# Reshaping a nanobody against bleomycin resistance protein

The nanobody in this study covers a patch of bleomycin resistance protein made of β-strands and neighbouring loops. The strands present aromatic side chains, while the loops supply a tyrosine, histidines and acidic residues. All structures and binding outcomes described here are computed predictions, with no experimental measurements behind them.

Target sequence: MIIPIFRIFDIEKTHSFYIKYLGFKMDWKHQYEENMPFYFQVSLNDAVLHLSEHHGDSSPGSAIRIKINELKSYHSLLSEKEYSYSKPAVEKTPWGTIELTVIDPFSNKITFYEEIE

Starting nanobody: QVQLQESGGGLVQAGGSLRLSCAASGRTSGIPAMGWFRKAPGKEREFVAAIRLGSGSTYYADSVKGRFAFSRDNAKNTVYLQMNSLKPEDTAVYYCVAPAPVRYSSGSYSLEEYWGQGTQVTVSS

This is the structural model for those sequences.
């Protein structure tokens, strides 16, 4: 199993984007001491992601792809939320997927995709 | 499970030095950091120092900055805390701590903290 690490810079923006908007579950958080950087694990179905305020754990602007089922239903759920004025769209690819790309407040990208037959 | 074993404690005169070791064994893959806490009689447990095992970044409590230094030996899964210019206030039991992610058979996740038994450091004036 591979667990990507995304660089983050703001806890409230992280919670609003990953938990409230994208619907990730907060699995756990870690902080060495009060006022030190946080490190989080979040999950959505089988996908597990780490989010780190620690410099050196990752660089901002990373990108991942997450395979999901029922992408159009997920897109409908995101479209009902008032997270952003710019709404992501579902796009069909010539290689047999439908895809939805979101960008977090720190320029990290997630492409959710579903294989179509 | 993770087991942590501290060593290197002892009695030393003020101004002296000690080097603490913490060796990790068991299910050690995926541990993101290792750290030291200390407990003196009549005081709450206090953060001393930590190291990120991936990046090597270190963190120190203000009370020990400039006097304590971390290093590690990845081949032995061991971290070291070099303690210089020791003061009587540094007298405490020092604990090695490692946070380790756990996935339960239910599919739920948690972060478990594993603690060593502690090693006594005594600084005499």
């Amino acid at each position: 199993m591979i667990i990507p690490i995304f660089r983050i810079f703001d806890i409230e923006k992280t919670h609003s984007f990953y938990i409230k908007y994208l619907g990730f579950k907060m699995d756990w958080k870690h902080q060495y001491e009060e006022n030190m950087p946080f490190y989080f694990q979040v999950s959505l179905n089988d996908a597990v992601l780490h989010l780190s305020e620690h410099h050196g754990d990752s660089s901002p602007g990373s990108a991942i792809r997450i395979k999901i089922n029922e992408l159009k239903s997920y897109h409908s759920l995101l479209s009902e939320k008032e997270y952003s004025y710019s709404k992501p769209a579902v796009e069909k690819t010539p290689w047999g997927t439908i895809e939805l790309t979101v960008i977090d407040p720190f320029s990290n990208k997630i492409t959710f995709y579903e294989e179509i037959e | 499970q993770v087991q942590l074993q501290e060593s290197g404690g002892g009695l030393v005169q003020a101004g002296g030095s000690l080097r603490l070791s913490c060796a990790a064994s068991g299910r050690t893959s995926g541990i993101p950091a290792m750290g030291w806490f200390r407990k003196a009689p009549g005081k709450e447990r206090e953060f001393v120092a930590a190291i990120r095992l991936g990046s090597g970044s270190t963190y120190y409590a203000d009370s020990v900055k400039g006097r304590f230094a971390f290093s590690r030996d990845n081949a032995k899964n061991t971290v070291y805390l070099q303690m210089n210019s020791l003061k009587p206030e540094d007298t405490a039991v020092y604990y090695c701590v490692a946070p380790a992610p756990v996935r339960y058979s239910s599919g739920s996740y948690s972060l478990e903290e594993y603690w060593g038994q502690g090693t006594q450091v005594t600084v005499s004036s």

Numbering runs sequentially along each chain and follows no antibody scheme. Target residues are always labelled as such, and all others belong to the nanobody. Of its three binding loops, CDR1 lies near target Y32 and Y39, CDR2 meets target Y32, H54 and D57, and CDR3 covers target D27, W28 and H30. Each mutant is built on the best design so far and compared with it.

## 1. S57T, S110K and L111W

S57 in CDR2 grazes target H55. In CDR3, S110 brushes target W28, and L111 rests against target W28 and H30.

Predicted affinity falls sharply, and the starting design stays. The mutant has no reliable modelled placement, so its contacts cannot be read. Tryptophan may be too bulky for the leucine's space, but any of the three mutations could be responsible.

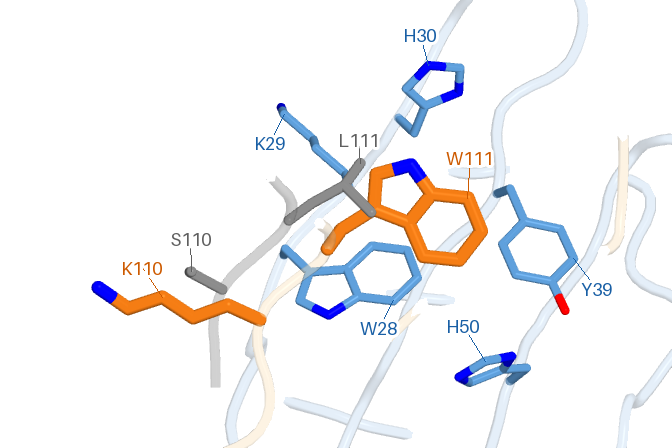
L111W and S110K near target W28, K29 and H30, with old side chains in gray, new ones in orange and target residues in blue. In every panel, a dashed line is a polar contact in that particular model; a bond that most other predictions lack is treated as absent in the text.

## 2. S55K, Y59I and L111V

In CDR2, S55 sits against target G56, while Y59 contacts target Y32 and P37 and hydrogen-bonds to target H54. L111 covers target W28 and H30.

The modelled interaction gets much weaker, and the mutant is dropped. Again no trustworthy pose emerges. Shorter, β-branched side chains at 59 and 111 could loosen two parts of the interface at once, though the lysine may also contribute.

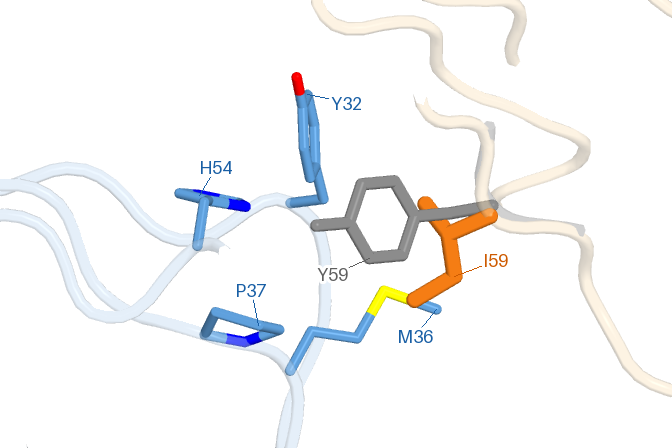
Y59I, laid onto the earlier design's pose, near target Y32, M36, P37 and H54.

## 3. S110G

This mutation removes the side chain of S110, which makes only glancing contact with target W28.

Predicted affinity rises, and S110G is carried forward. The backbone of G110 now hydrogen-bonds to target W28, and R52 switches its hydrogen bond from target Y32 to target H54. Glycine allows backbone angles that other residues disfavor, which probably lets CDR3 settle against the strand.

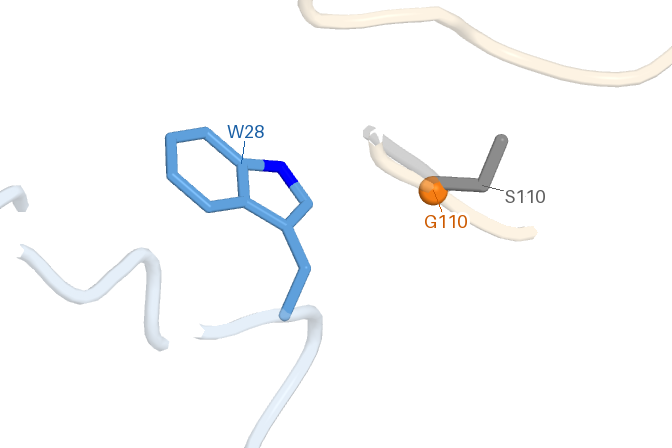
S110G beside target W28.

## 4. S55D

S55, lying against target G56, becomes a negatively charged aspartate.

The result is a large decrease in predicted affinity, so serine stays. D55 still touches target G56, but its charge sits close to target D57. Hydrogen bonds from S57 to the target H55 backbone and from G110 to target W28 disappear. Repulsion between the carboxylates is the likely cause, a reminder to look beyond a residue's direct partner.

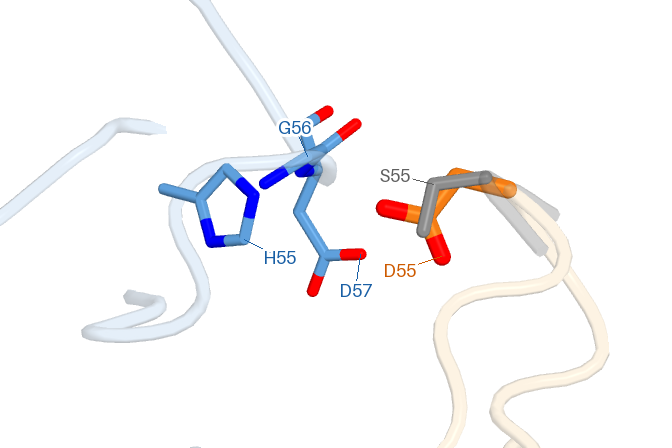
S55D beside target H55, G56 and D57.

## 5. P32F and G54L

P32 in CDR1 leans on target Y39, while G54 in CDR2 has no consistent partner.

The modelled interaction gets stronger, and both mutations are kept. F32 retains target Y39 and also reaches target W28 and H30, whereas L54 only skims target I5 and D57. A phenyl ring joining an aromatic cluster is an appealing explanation, but neither mutation is tested alone.

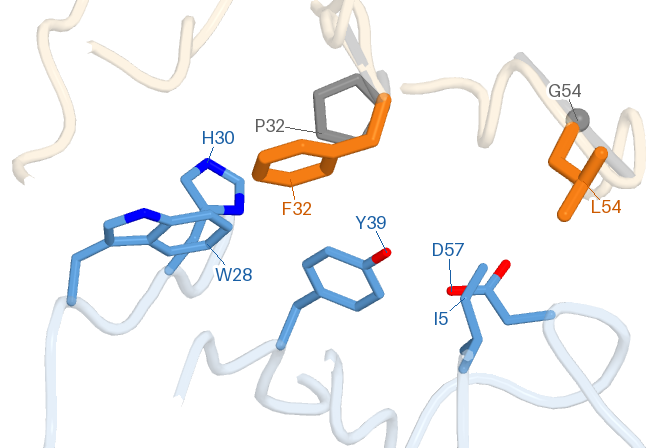
P32F and G54L with target I5, W28, H30, Y39 and D57.

## 6. R52F and G110S

R52 in CDR2 lies against target Y32 and H54, hydrogen-bonds to the latter and forms a salt bridge with target D57. G110 makes its backbone bond to target W28.

Predicted affinity decreases, and neither mutation is retained. F52 preserves the packing but loses both polar interactions, and S110 loses the backbone bond. New hydrogen bonds from S55 to target D57 and from the V97 backbone to target Y32 apparently cannot compensate. Undoing S110G might alone explain the drop.

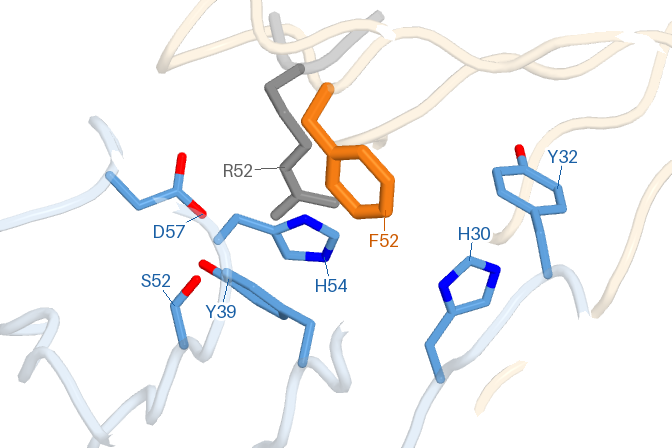
R52F among target H30, Y32, H54 and D57.

## 7. R52Y

Now R52 alone changes, exchanging the arginine that engages target Y32, H54 and D57 for tyrosine.

Predicted affinity is essentially unchanged, and the best design so far keeps arginine. Y52 contacts target H30, Y32 and H54 and hydrogen-bonds to target H30, while S55 gains hydrogen bonds to target D57. These contacts plausibly offset the lost salt bridge, which therefore looks replaceable.

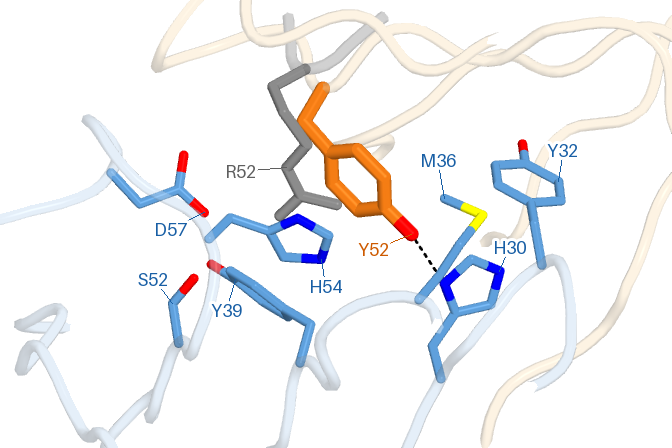
R52Y among target H30, Y32, H54 and D57.

## 8. R52P, Y109F and L111I

R52 holds target H54 and D57 and touches target Y32. In CDR3, Y109 lies across target D27, Q41 and V48, and L111 meets target W28 and H30.

Predicted affinity falls steeply, and the mutant is set aside. F109 and I111 keep their predecessors' partners, but P52 retains only packing against target H54. Despite new hydrogen bonds elsewhere, proline is the main suspect, since it replaces little of what arginine offers and may distort CDR2.

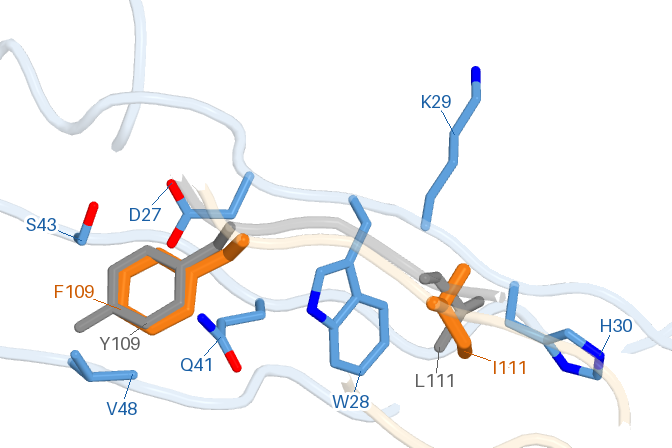
Y109F and L111I near target D27, W28, H30, Q41 and V48.

## 9. S55D and G110Y

S55 adjoins target G56, and the G110 backbone bonds to target W28.

A much weaker modelled interaction rules out this pair. D55 again approaches the like charge of target D57, while Y110 loses the hydrogen bond and hardly reaches target W28. Since S55D is very costly by itself, the tyrosine's share is uncertain.

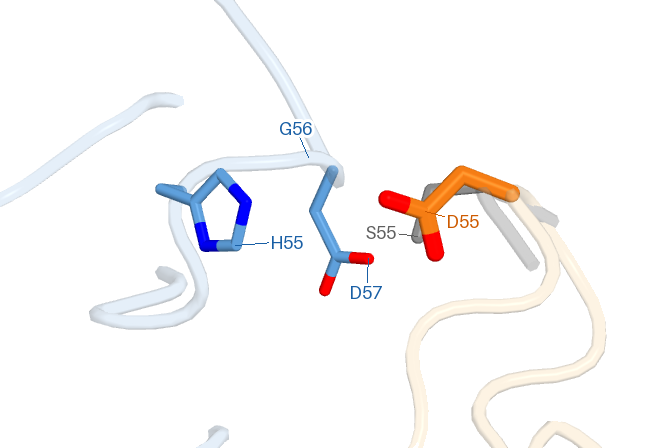
S55D next to target H55, G56 and D57.

## 10. Y109P

Proline replaces Y109, whose large side chain spans target D27, Q41 and V48.

The modelled interaction holds about steady, and the mutation is not adopted here. P109 touches only target D27. Either the contacts with target Q41 and V48 are worth little, or a stiffer loop makes up for their loss.

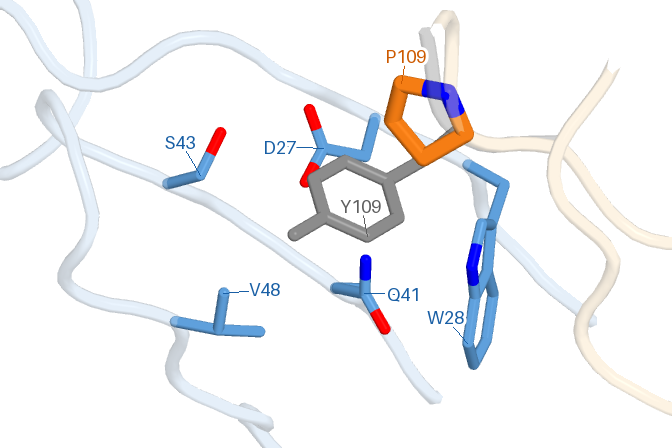
Y109P near target D27, Q41 and V48.

## 11. A33S, M34V and Y109P

In CDR1, A33 rests on target Y32 and M34 just brushes it. Y109 spans target D27, Q41 and V48.

Predicted affinity increases, and all three mutations enter the best design so far. S33 adds a hydrogen bond to target Y32, V34 remains marginal, and P109 touches target D27. In CDR3, V97 and P99 now also press on target Y32, and E113 hydrogen-bonds to target H30. Because Y109P alone is neutral, the gain probably involves the CDR1 mutations and a snugger fit around target Y32.

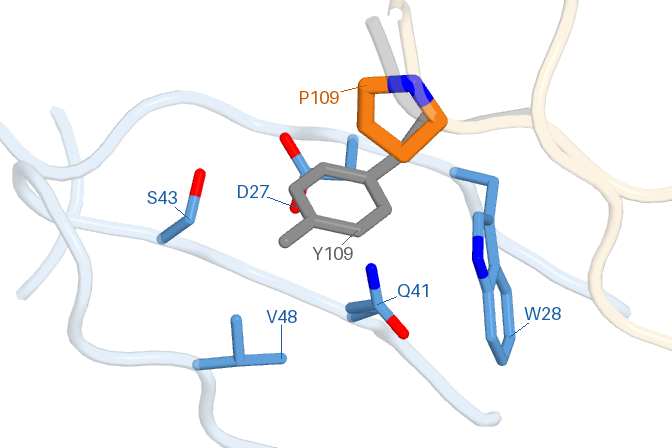
Y109P with target D27, W28, Q41 and V48.

## 12. V34I, A50Q and L111Y

V34 grazes target Y32, A50 in CDR2 sits against that same ring, and L111 covers target W28 and H30.

The modelled interaction gets weaker, so the mutations are discarded. I34 and Q50 keep the same partner and Y111 adds target K29, but Y59 loses its contact with target P37 and its hydrogen bond to target H54. The larger side chains may nudge the nanobody out of position.

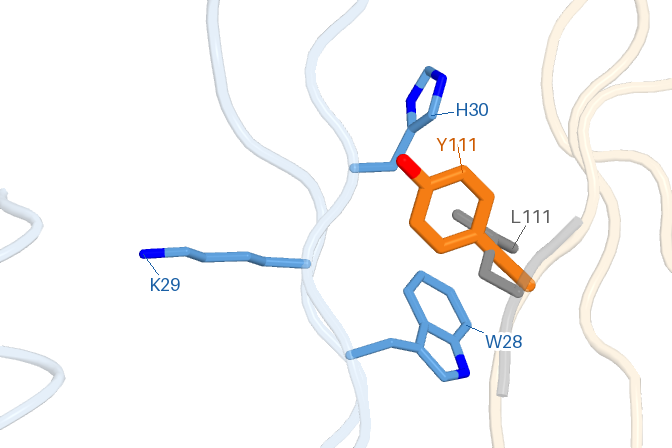
L111Y against target W28, K29 and H30.

## 13. S33K, R52K and S55L

S33 hydrogen-bonds to target Y32, R52 engages target H54 and D57, and S55 touches target G56.

Predicted affinity decreases greatly, and none of these is kept. K33 trades the bond to target Y32 for bonds to target H30 and H54. K52 preserves the salt bridge but not the bond to target H54, and L55 still meets target G56. These contacts do not readily explain so large a loss. Partly burying two lysines close together could be costly.

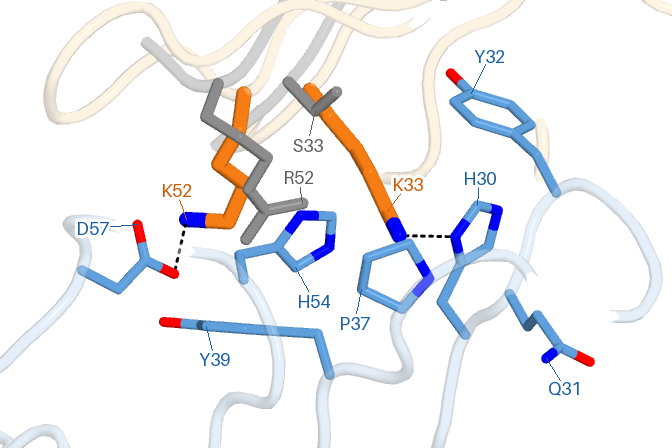
S33K and R52K among target H30, Y32, Y39, H54 and D57.

## 14. S33G

This mutation strips away the S33 side chain, which both touches and hydrogen-bonds to target Y32.

Predicted affinity falls, and serine stays. G33 scarcely contacts target Y32, which also loses its bond to the G35 backbone and its packing with framework residue F37. The bond from R52 to target H54 goes too. Serine thus seems to organize its neighbours, although glycine's flexibility may add to the damage.

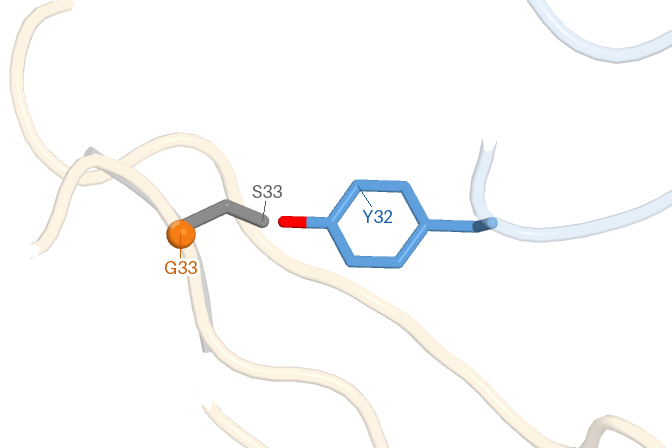
S33G beside target Y32.

## 15. F32S and G110R

F32 nestles among target W28, H30 and Y39, and G110 bonds to target W28 through its backbone.

The modelled interaction weakens, leaving the best design so far in place. S32 finds no stable partner, R110 only brushes target W28, and R52 loses its bond to target H54. Both mutations loosen the hold on target W28, so both may contribute.

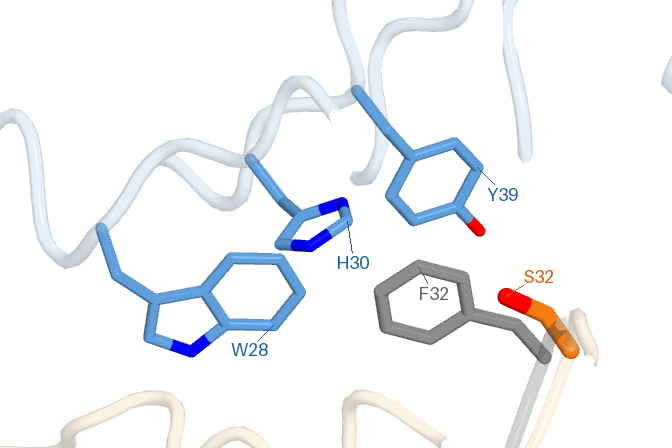
F32S near target W28, H30 and Y39.

## 16. V34Y, R52Y and P99S

V34 lightly touches target Y32, R52 pairs with target H54 and D57, and P99 lies against target H30 and Y32.

Predicted affinity decreases, and the mutant is passed over. Y34 stays peripheral, Y52 hydrogen-bonds to target H30, and S99 bonds to target Y32. However, F32 leaves target Y39, and the bonds from G35 to target Y32 and E113 to target H30 vanish. R52Y was neutral earlier, which points tentatively to V34Y, P99S or the combination.

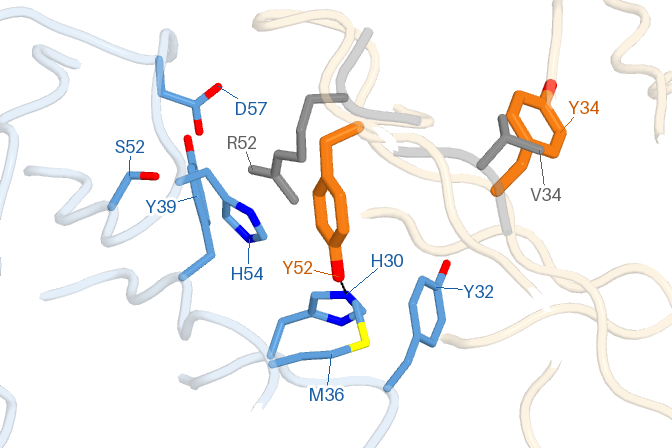
R52Y and V34Y with target H30, Y32, M36, Y39 and H54.

## 17. Y59S

Y59, which lies along target M36, P37 and H54 and hydrogen-bonds to that histidine, shrinks to serine.

Predicted affinity stays about level, and tyrosine is retained. S59 makes only a faint contact with target M36. The contacts do not explain why so much can be removed at so little cost, but the result cautions against blaming the loss of this tyrosine for mutant 2.

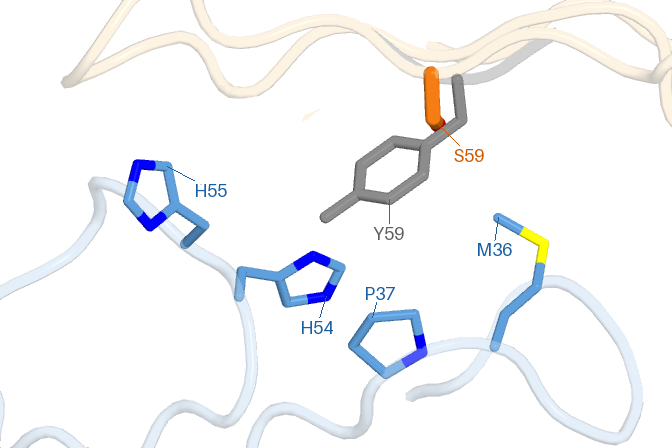
Y59S near target M36, P37, H54 and H55.

## The best design and what the target wants

The best design overall is mutant 11, carrying P32F, A33S, M34V, G54L, Y109P and S110G. Its predicted affinity is far above that of the start, and its interface is modelled with confidence.

Final nanobody: QVQLQESGGGLVQAGGSLRLSCAASGRTSGIFSVGWFRKAPGKEREFVAAIRLLSGSTYYADSVKGRFAFSRDNAKNTVYLQMNSLKPEDTAVYYCVAPAPVRYSSGSPGLEEYWGQGTQVTVSS

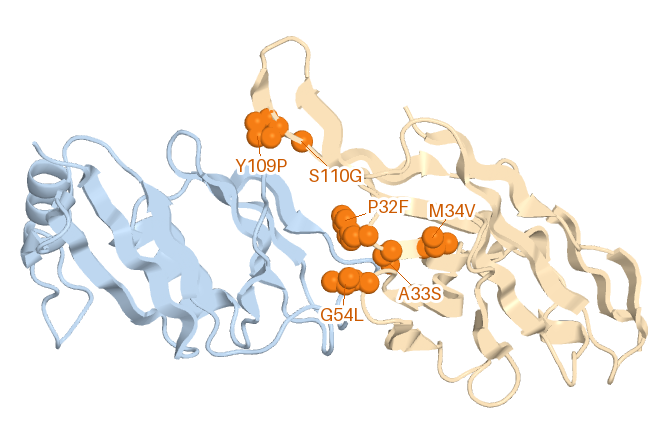
The final complex, with the target in pale blue, the nanobody in pale orange and side chains that differ from the start as orange spheres.

The predictions favor a close enclosure of target Y32, built from S33, the G35 backbone, F37, F47, A50, V97 and P99. Position 33 suits a small hydrogen-bonding side chain. Glycine fares worse there, as does the mutant containing lysine.

Over target W28, H30 and Y39, the favored arrangement has an aromatic ring at 32, glycine at 110 for a backbone hydrogen bond, and leucine at 111. Every mutant that replaces L111 loses predicted affinity, though each also carries other mutations.

Near target H54 and D57, position 52 appears to need a large side chain that can both pack and hydrogen-bond, with arginine and tyrosine performing similarly when compared directly. Position 55 is best left as a small, neutral serine. Positions 59 and 109 are more forgiving, each tolerating a much smaller residue.

The clearest thing to avoid is a negative charge at 55, beside target D57. With less certainty, the predictions also discourage proline at 52, paired lysines at 33 and 52, and added bulk around target Y32.